A glutamate on a loop of the target, an EfeO-type cupredoxin-like domain-containing protein, offers its negative charge beside a stretch of hydrophobic side chains. The binder that meets it is a nanobody, and both chains are numbered sequentially, without an antibody numbering scheme.

Target sequence: MTAAPATASPTVAVTDTPAPTETSAPVTETATPSPTNGGGQSVTIDLVAENVAFDTGTLTVPSGAEVTVSFDNRDSVPHNLAVYETVSADNPVFVGEIFSGPAQMTYTFTAPGEPGIYFFRCDVHPQQMTGDFIVE

Starting nanobody: QVQLVESGGGLVQAGGSLRLSCTASGRTFGISSMAWFRQAPGKEREFLATVRLSTGTAYYMDSVKGRFTISRDKGKNTVYLQMDSLKPEDTAVYYCTAIQLGGYSRSYWGQGTQVTVSS

All structures and binding changes described here come from computation, and none has been measured in the lab. At the start, that glutamate, the target's E97, touches the binder's S32, S33 and R52. CDR3 lies against the target's strands, while framework residues cover the loops around the target's S88 and D123. Each variant carries one mutation and is compared with the baseline, the best design up to that point.

## Threonine at 105

The first mutation is S to T at position 105 in CDR3. The serine rests on the target's F94 and hydrogen-bonds to its T108 through both backbone and side chain. Under this variant, interaction with the target is predicted to be favored, and it becomes the baseline.

The threonine keeps the F94 contact and backbone pairing, and its hydroxyl bonds to the T108 backbone. The pose shifts, adding hydrogen bonds from the binder's S33 to E97 and from its Y104 to the target's E66. A compact, β-branched residue may suit this strand-like pairing.

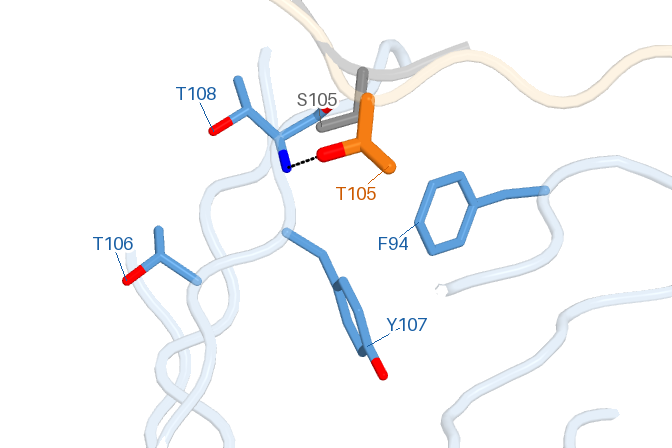
S to T at position 105 beside F94, Y107 and T108, with the old side chain gray, the new one orange and target residues blue. Dashes in these pictures mark polar contacts in a single prediction; the text goes by what most predictions agree on, which may be fewer bonds.

## Glycine at 101

L to G at position 101 removes a CDR3 side chain that only grazes the target's E97. For this variant, predicted binding deteriorates sharply.

No reliable binding arrangement emerges. So faint a contact does not explain the loss; the leucine may support the loop's shape, which a flexible glycine would loosen.

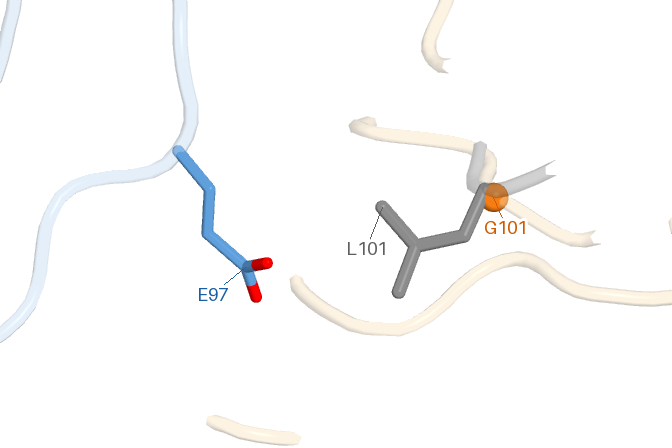
L to G at position 101 near the target's E97, with the variant overlaid on the baseline pose.

## Leucine at 99

I to L at position 99 alters a CDR3 residue lying against the target's V95 and E97. The variant's modelled affinity comes out behind the baseline's.

The nanobody docks differently, with the leucine against the target's G116 and Y118. The two side chains are isomers, so the original fit probably depends on shape as well as hydrophobicity.

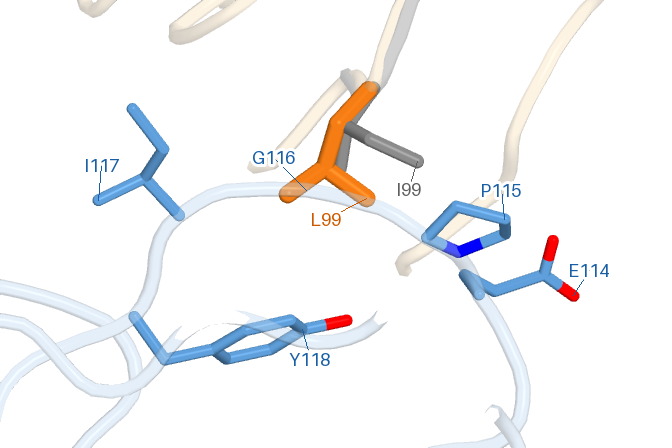
I to L at position 99 near the target's G116 and Y118, with the old binder overlaid on the new pose.

## Serine at 104

The binder's Y104 hydrogen-bonds to the target's E66 and lies against E66, T108 and F109. Y to S at position 104 is predicted to be unfavorable for binding.

The pose shifts, and the serine merely brushes T108. It still has a hydroxyl, but apparently lacks the reach and broad surface that the ring provides.

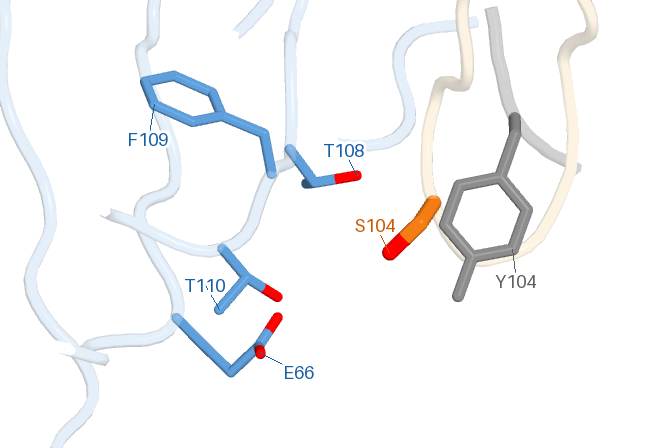
Y to S at position 104 beside the target's E66, T108 and F109.

## Isoleucine at 52

R to I at position 52 replaces the CDR2 arginine that forms a salt bridge with the target's E97. The resulting complex is expected to bind far less tightly than the baseline.

Its geometry is left uncertain. Isoleucine cannot pair with a carboxylate, so the lost positive charge is a likely cause.

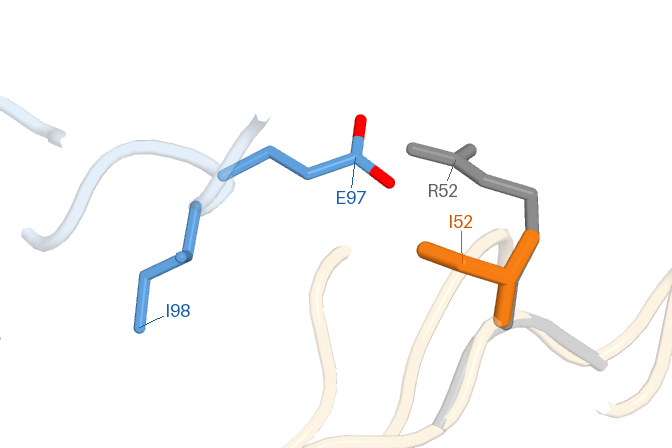
R to I at position 52 near the target's E97 and I98, with the variant overlaid on the baseline pose.

## Phenylalanine at 33

S to F at position 33 changes a CDR1 serine that hydrogen-bonds to the target's E97. Under this variant, the modelled interaction is strongly disfavored.

The nanobody finds no dependable placement. Phenylalanine removes the hydroxyl and adds bulk beside the glutamate, and either could be responsible.

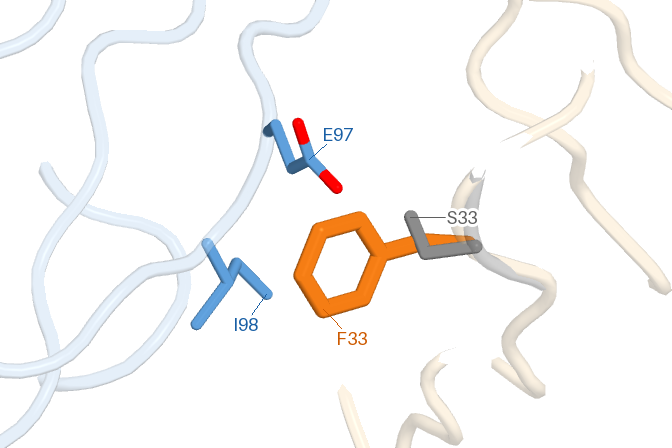
S to F at position 33 near the target's E97 and I98, with the variant overlaid on the baseline pose.

## Arginine at 107

The binder's S107, in CDR3, sits against the target's V95. With S to R at position 107, predicted binding deteriorates greatly.

The prediction does not settle on a complex. A long, charged side chain is probably hard to accommodate where a small one meets a hydrophobic strand residue.

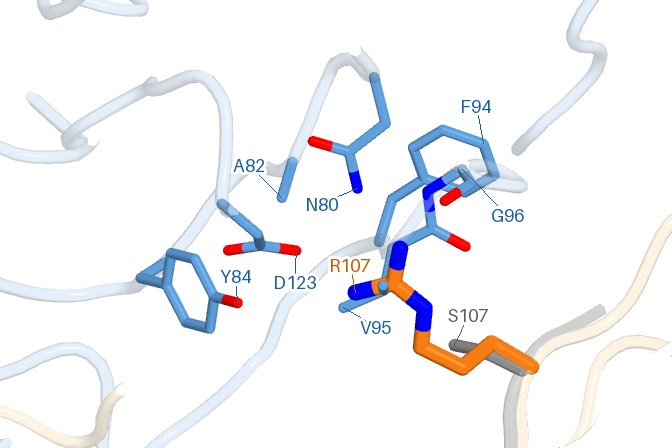
S to R at position 107 near the target's Y84, F94 and V95, with the variant overlaid on the baseline pose.

## Alanine at 33

S to A at position 33 removes just the hydroxyl that bonds to the target's E97. This variant's computed affinity comes out far behind the baseline's.

No trustworthy pose is found. Since a small replacement fares poorly as well as a large one, bulk alone cannot be the explanation, and the hydrogen bond itself appears to matter.

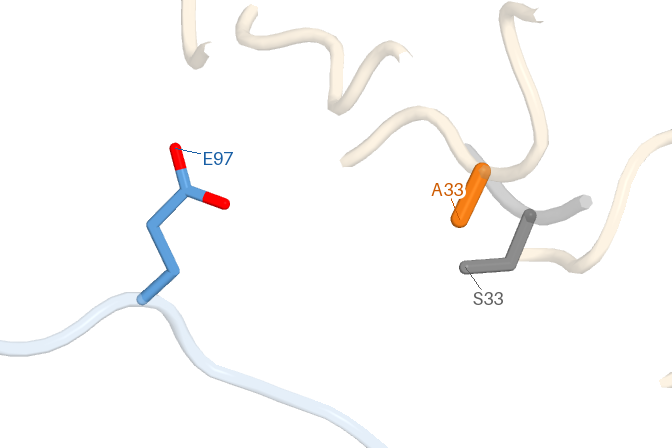
S to A at position 33 beside the target's E97.

## Lysine at 52

R to K at position 52 exchanges the salt-bridge partner of the target's E97 for another basic residue. The mutation is predicted to be favorable for binding, and it joins T105 in the baseline.

The lysine keeps the salt bridge in a shifted pose. Together with the isoleucine result, this suggests a need for positive charge. The contacts do not show why lysine does better, though its smaller tip may fit more easily among the residues around E97.

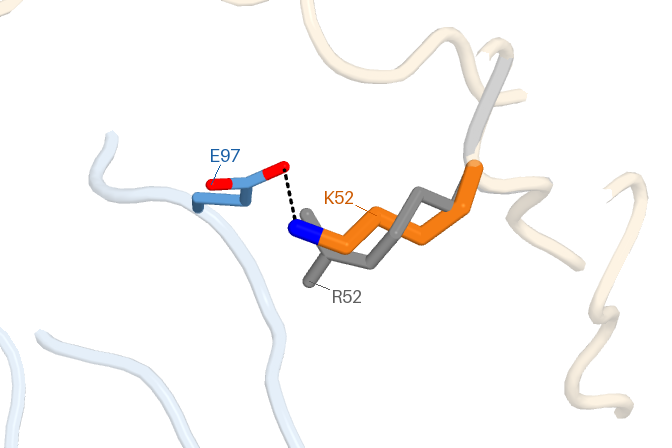
R to K at position 52 beside the target's E97, with the old binder overlaid on the new pose.

## Aspartate at 107

S to D at position 107 replaces a serine that now both touches the target's V95 and hydrogen-bonds to its backbone. The modelled complex binds much less tightly than the baseline.

The nanobody's position becomes uncertain. With both charges faring badly here, the site seems to prefer a small, neutral side chain.

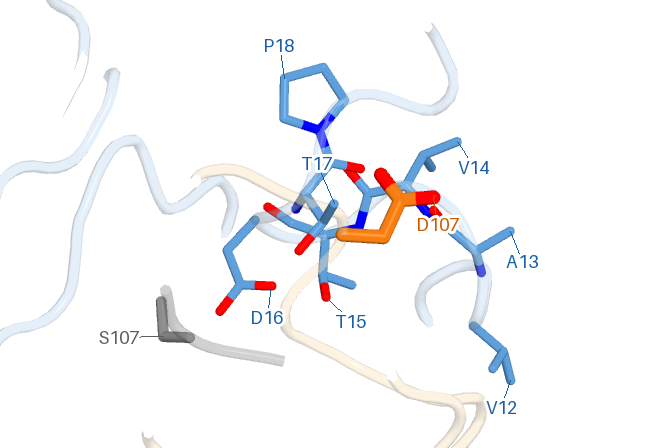
S to D at position 107 near the target's V12 to P18 segment, with the variant overlaid on the baseline pose.

## Asparagine at 105

The binder's T105 now lies against the target's F94 and Y107 and bonds twice to the T108 backbone. Under T to N at position 105, interaction with the target is predicted to be heavily disfavored.

No convincing complex forms. Serine and threonine both hold a hydroxyl close to the main chain, whereas asparagine's longer amide may disturb the backbone pairing and suit the aromatic neighbors poorly.

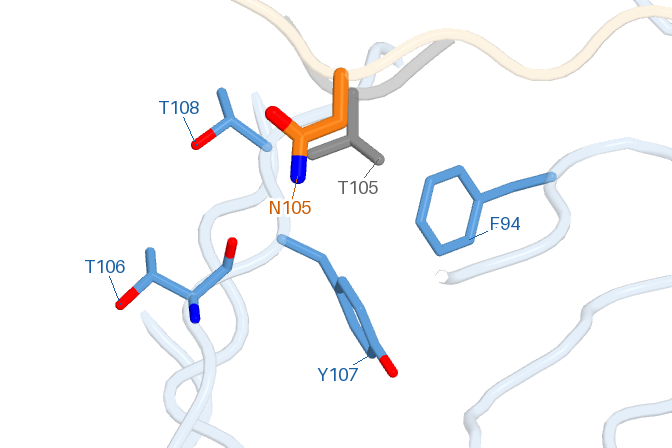
T to N at position 105 near the target's F94, Y107 and T108, with the variant overlaid on the baseline pose.

## Arginine at 33

S to R at position 33 puts a positive charge in place of the serine that touches and hydrogen-bonds to the target's E97. For this variant, computed binding deteriorates severely.

The docking is unresolved, despite the complementary charge. Taken with phenylalanine and alanine, this suggests that the position needs a hydrogen-bond donor that is also short.

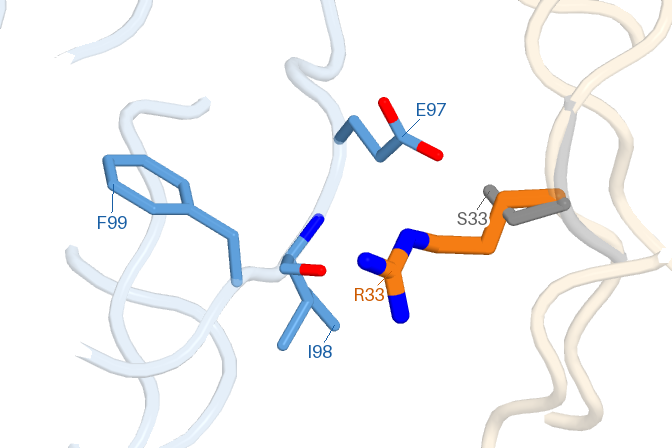
S to R at position 33 near the target's E97, I98 and F99, with the variant overlaid on the baseline pose.

## Aspartate at 32

S to D at position 32 changes the other CDR1 serine that hydrogen-bonds to the target's E97. The variant's predicted affinity falls far behind the baseline's.

The nanobody takes a different pose, in which the aspartate has no consistent target contact. Replacing a donor with a carboxylate probably both breaks the bond and repels the glutamate.

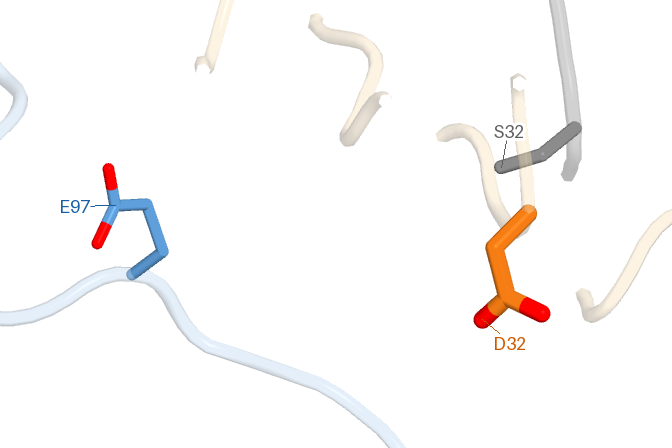
S to D at position 32, shown with the target's E97.

## Leucine at 59

In CDR2, the binder's Y59 rests on the target's P78 and V124. Y to L at position 59 is computed to be highly unfavorable for binding.

The leucine reaches only P78, and in the shifted pose the binder's Y104 loses touch with the target's F109. The ring seems to span two hydrophobic loop residues that a shorter side chain cannot bridge.

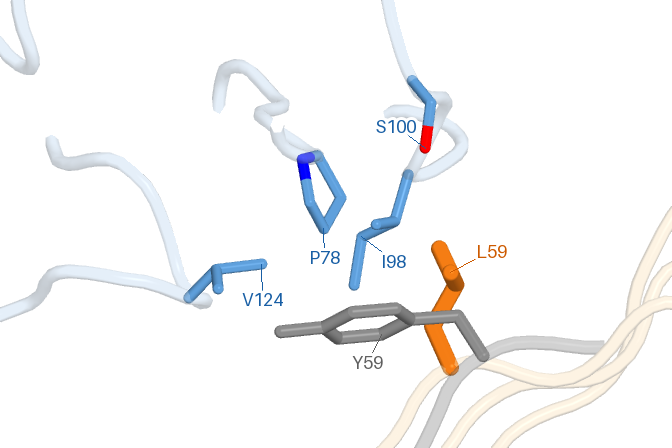
Y to L at position 59 beside the target's P78, I98 and V124.

## Glycine at 52

K to G at position 52 removes the side chain that pairs with the target's E97. This complex is expected to bind far more weakly than the baseline.

No well-defined pose remains. Glycine and isoleucine differ greatly in size but both lack a charge, which strengthens the case for the salt bridge.

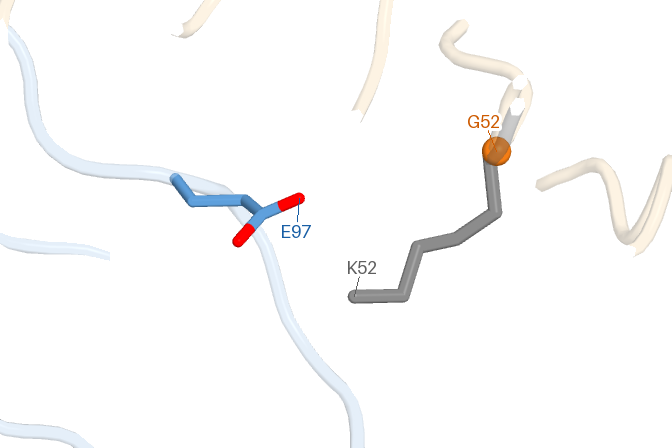
K to G at position 52 near the target's E97, with the variant overlaid on the baseline pose.

## Arginine at 32

S to R at position 32 replaces a hydrogen-bond donor to the target's E97 with a long, basic side chain. Under this variant, the predicted interaction is disfavored.

The arginine lies against E97 and forms a salt bridge, but the pose shifts and the binder's S33 and K52 lose their bonds to that glutamate. Positive charge costs less here than negative, yet the new pairing apparently displaces a better arrangement.

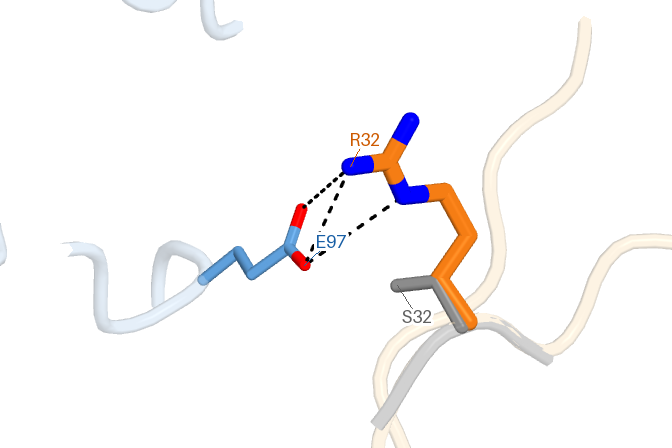
S to R at position 32 beside the target's E97.

## Leucine at 108

Y to L at position 108 changes a CDR3 residue with no lasting target contact. For this variant, modelled binding deteriorates steeply.

The leucine makes no stable contact either, but the pose shifts. The binder loses the S33 bond to E97, the Y104 contact with F109 and the T105 side-chain bond to the target's T108 backbone. The tyrosine may act indirectly, by bracing CDR3.

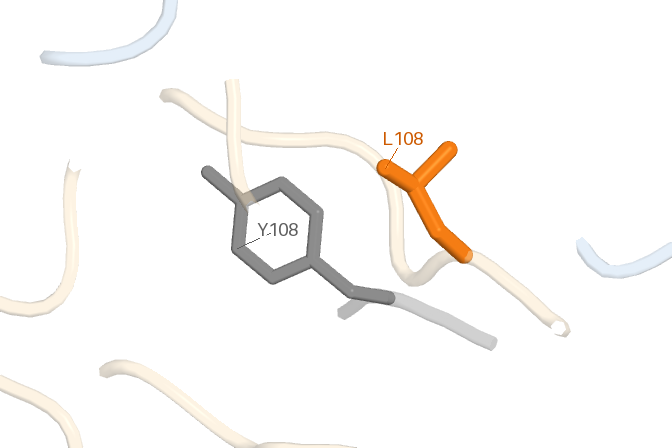
Y to L at position 108, with the old binder overlaid on the new pose and no target residue near enough to draw.

## What the target asks of a binder

The best design carries S to T at position 105 and R to K at position 52. Its interface is modelled with confidence, and it is predicted to bind far better than the starting nanobody.

Final nanobody: QVQLVESGGGLVQAGGSLRLSCTASGRTFGISSMAWFRQAPGKEREFLATVKLSTGTAYYMDSVKGRFTISRDKGKNTVYLQMDSLKPEDTAVYYCTAIQLGGYTRSYWGQGTQVTVSS

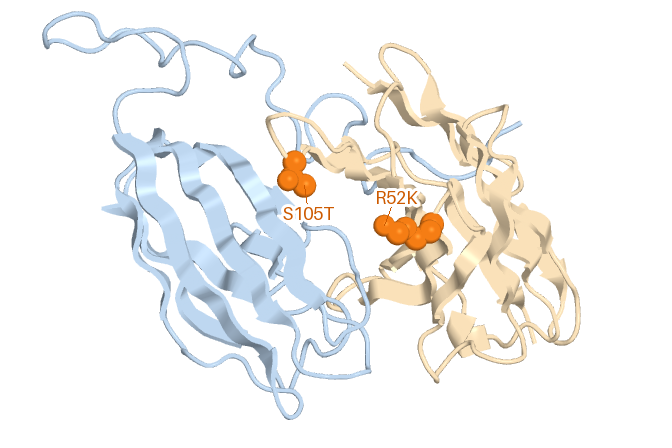
The final complex, with the target pale blue, the binder pale orange and the side chains that differ from the start as orange spheres.

Around the target's E97, the predictions favor serines at binder positions 32 and 33 and one positive charge at 52, with lysine ahead of arginine. Along the target's strands, they favor threonine at 105 pairing with T108, isoleucine at 99 and serine at 107 against V95, and tyrosine at 104 reaching E66 and F109. Tyrosine at 59 suits the target's P78 and V124. The binder's F37, E44, R45, F47, T50, M61 and W109 complete the interface, but no variant tests their preferences.

The predictions argue against further charges at binder positions 32 and 33, either charge at 107, an uncharged residue at 52, and smaller side chains at 59 and 104. They also favor keeping the binder's L101 and Y108, which touch the target little or not at all but may hold CDR3 in shape.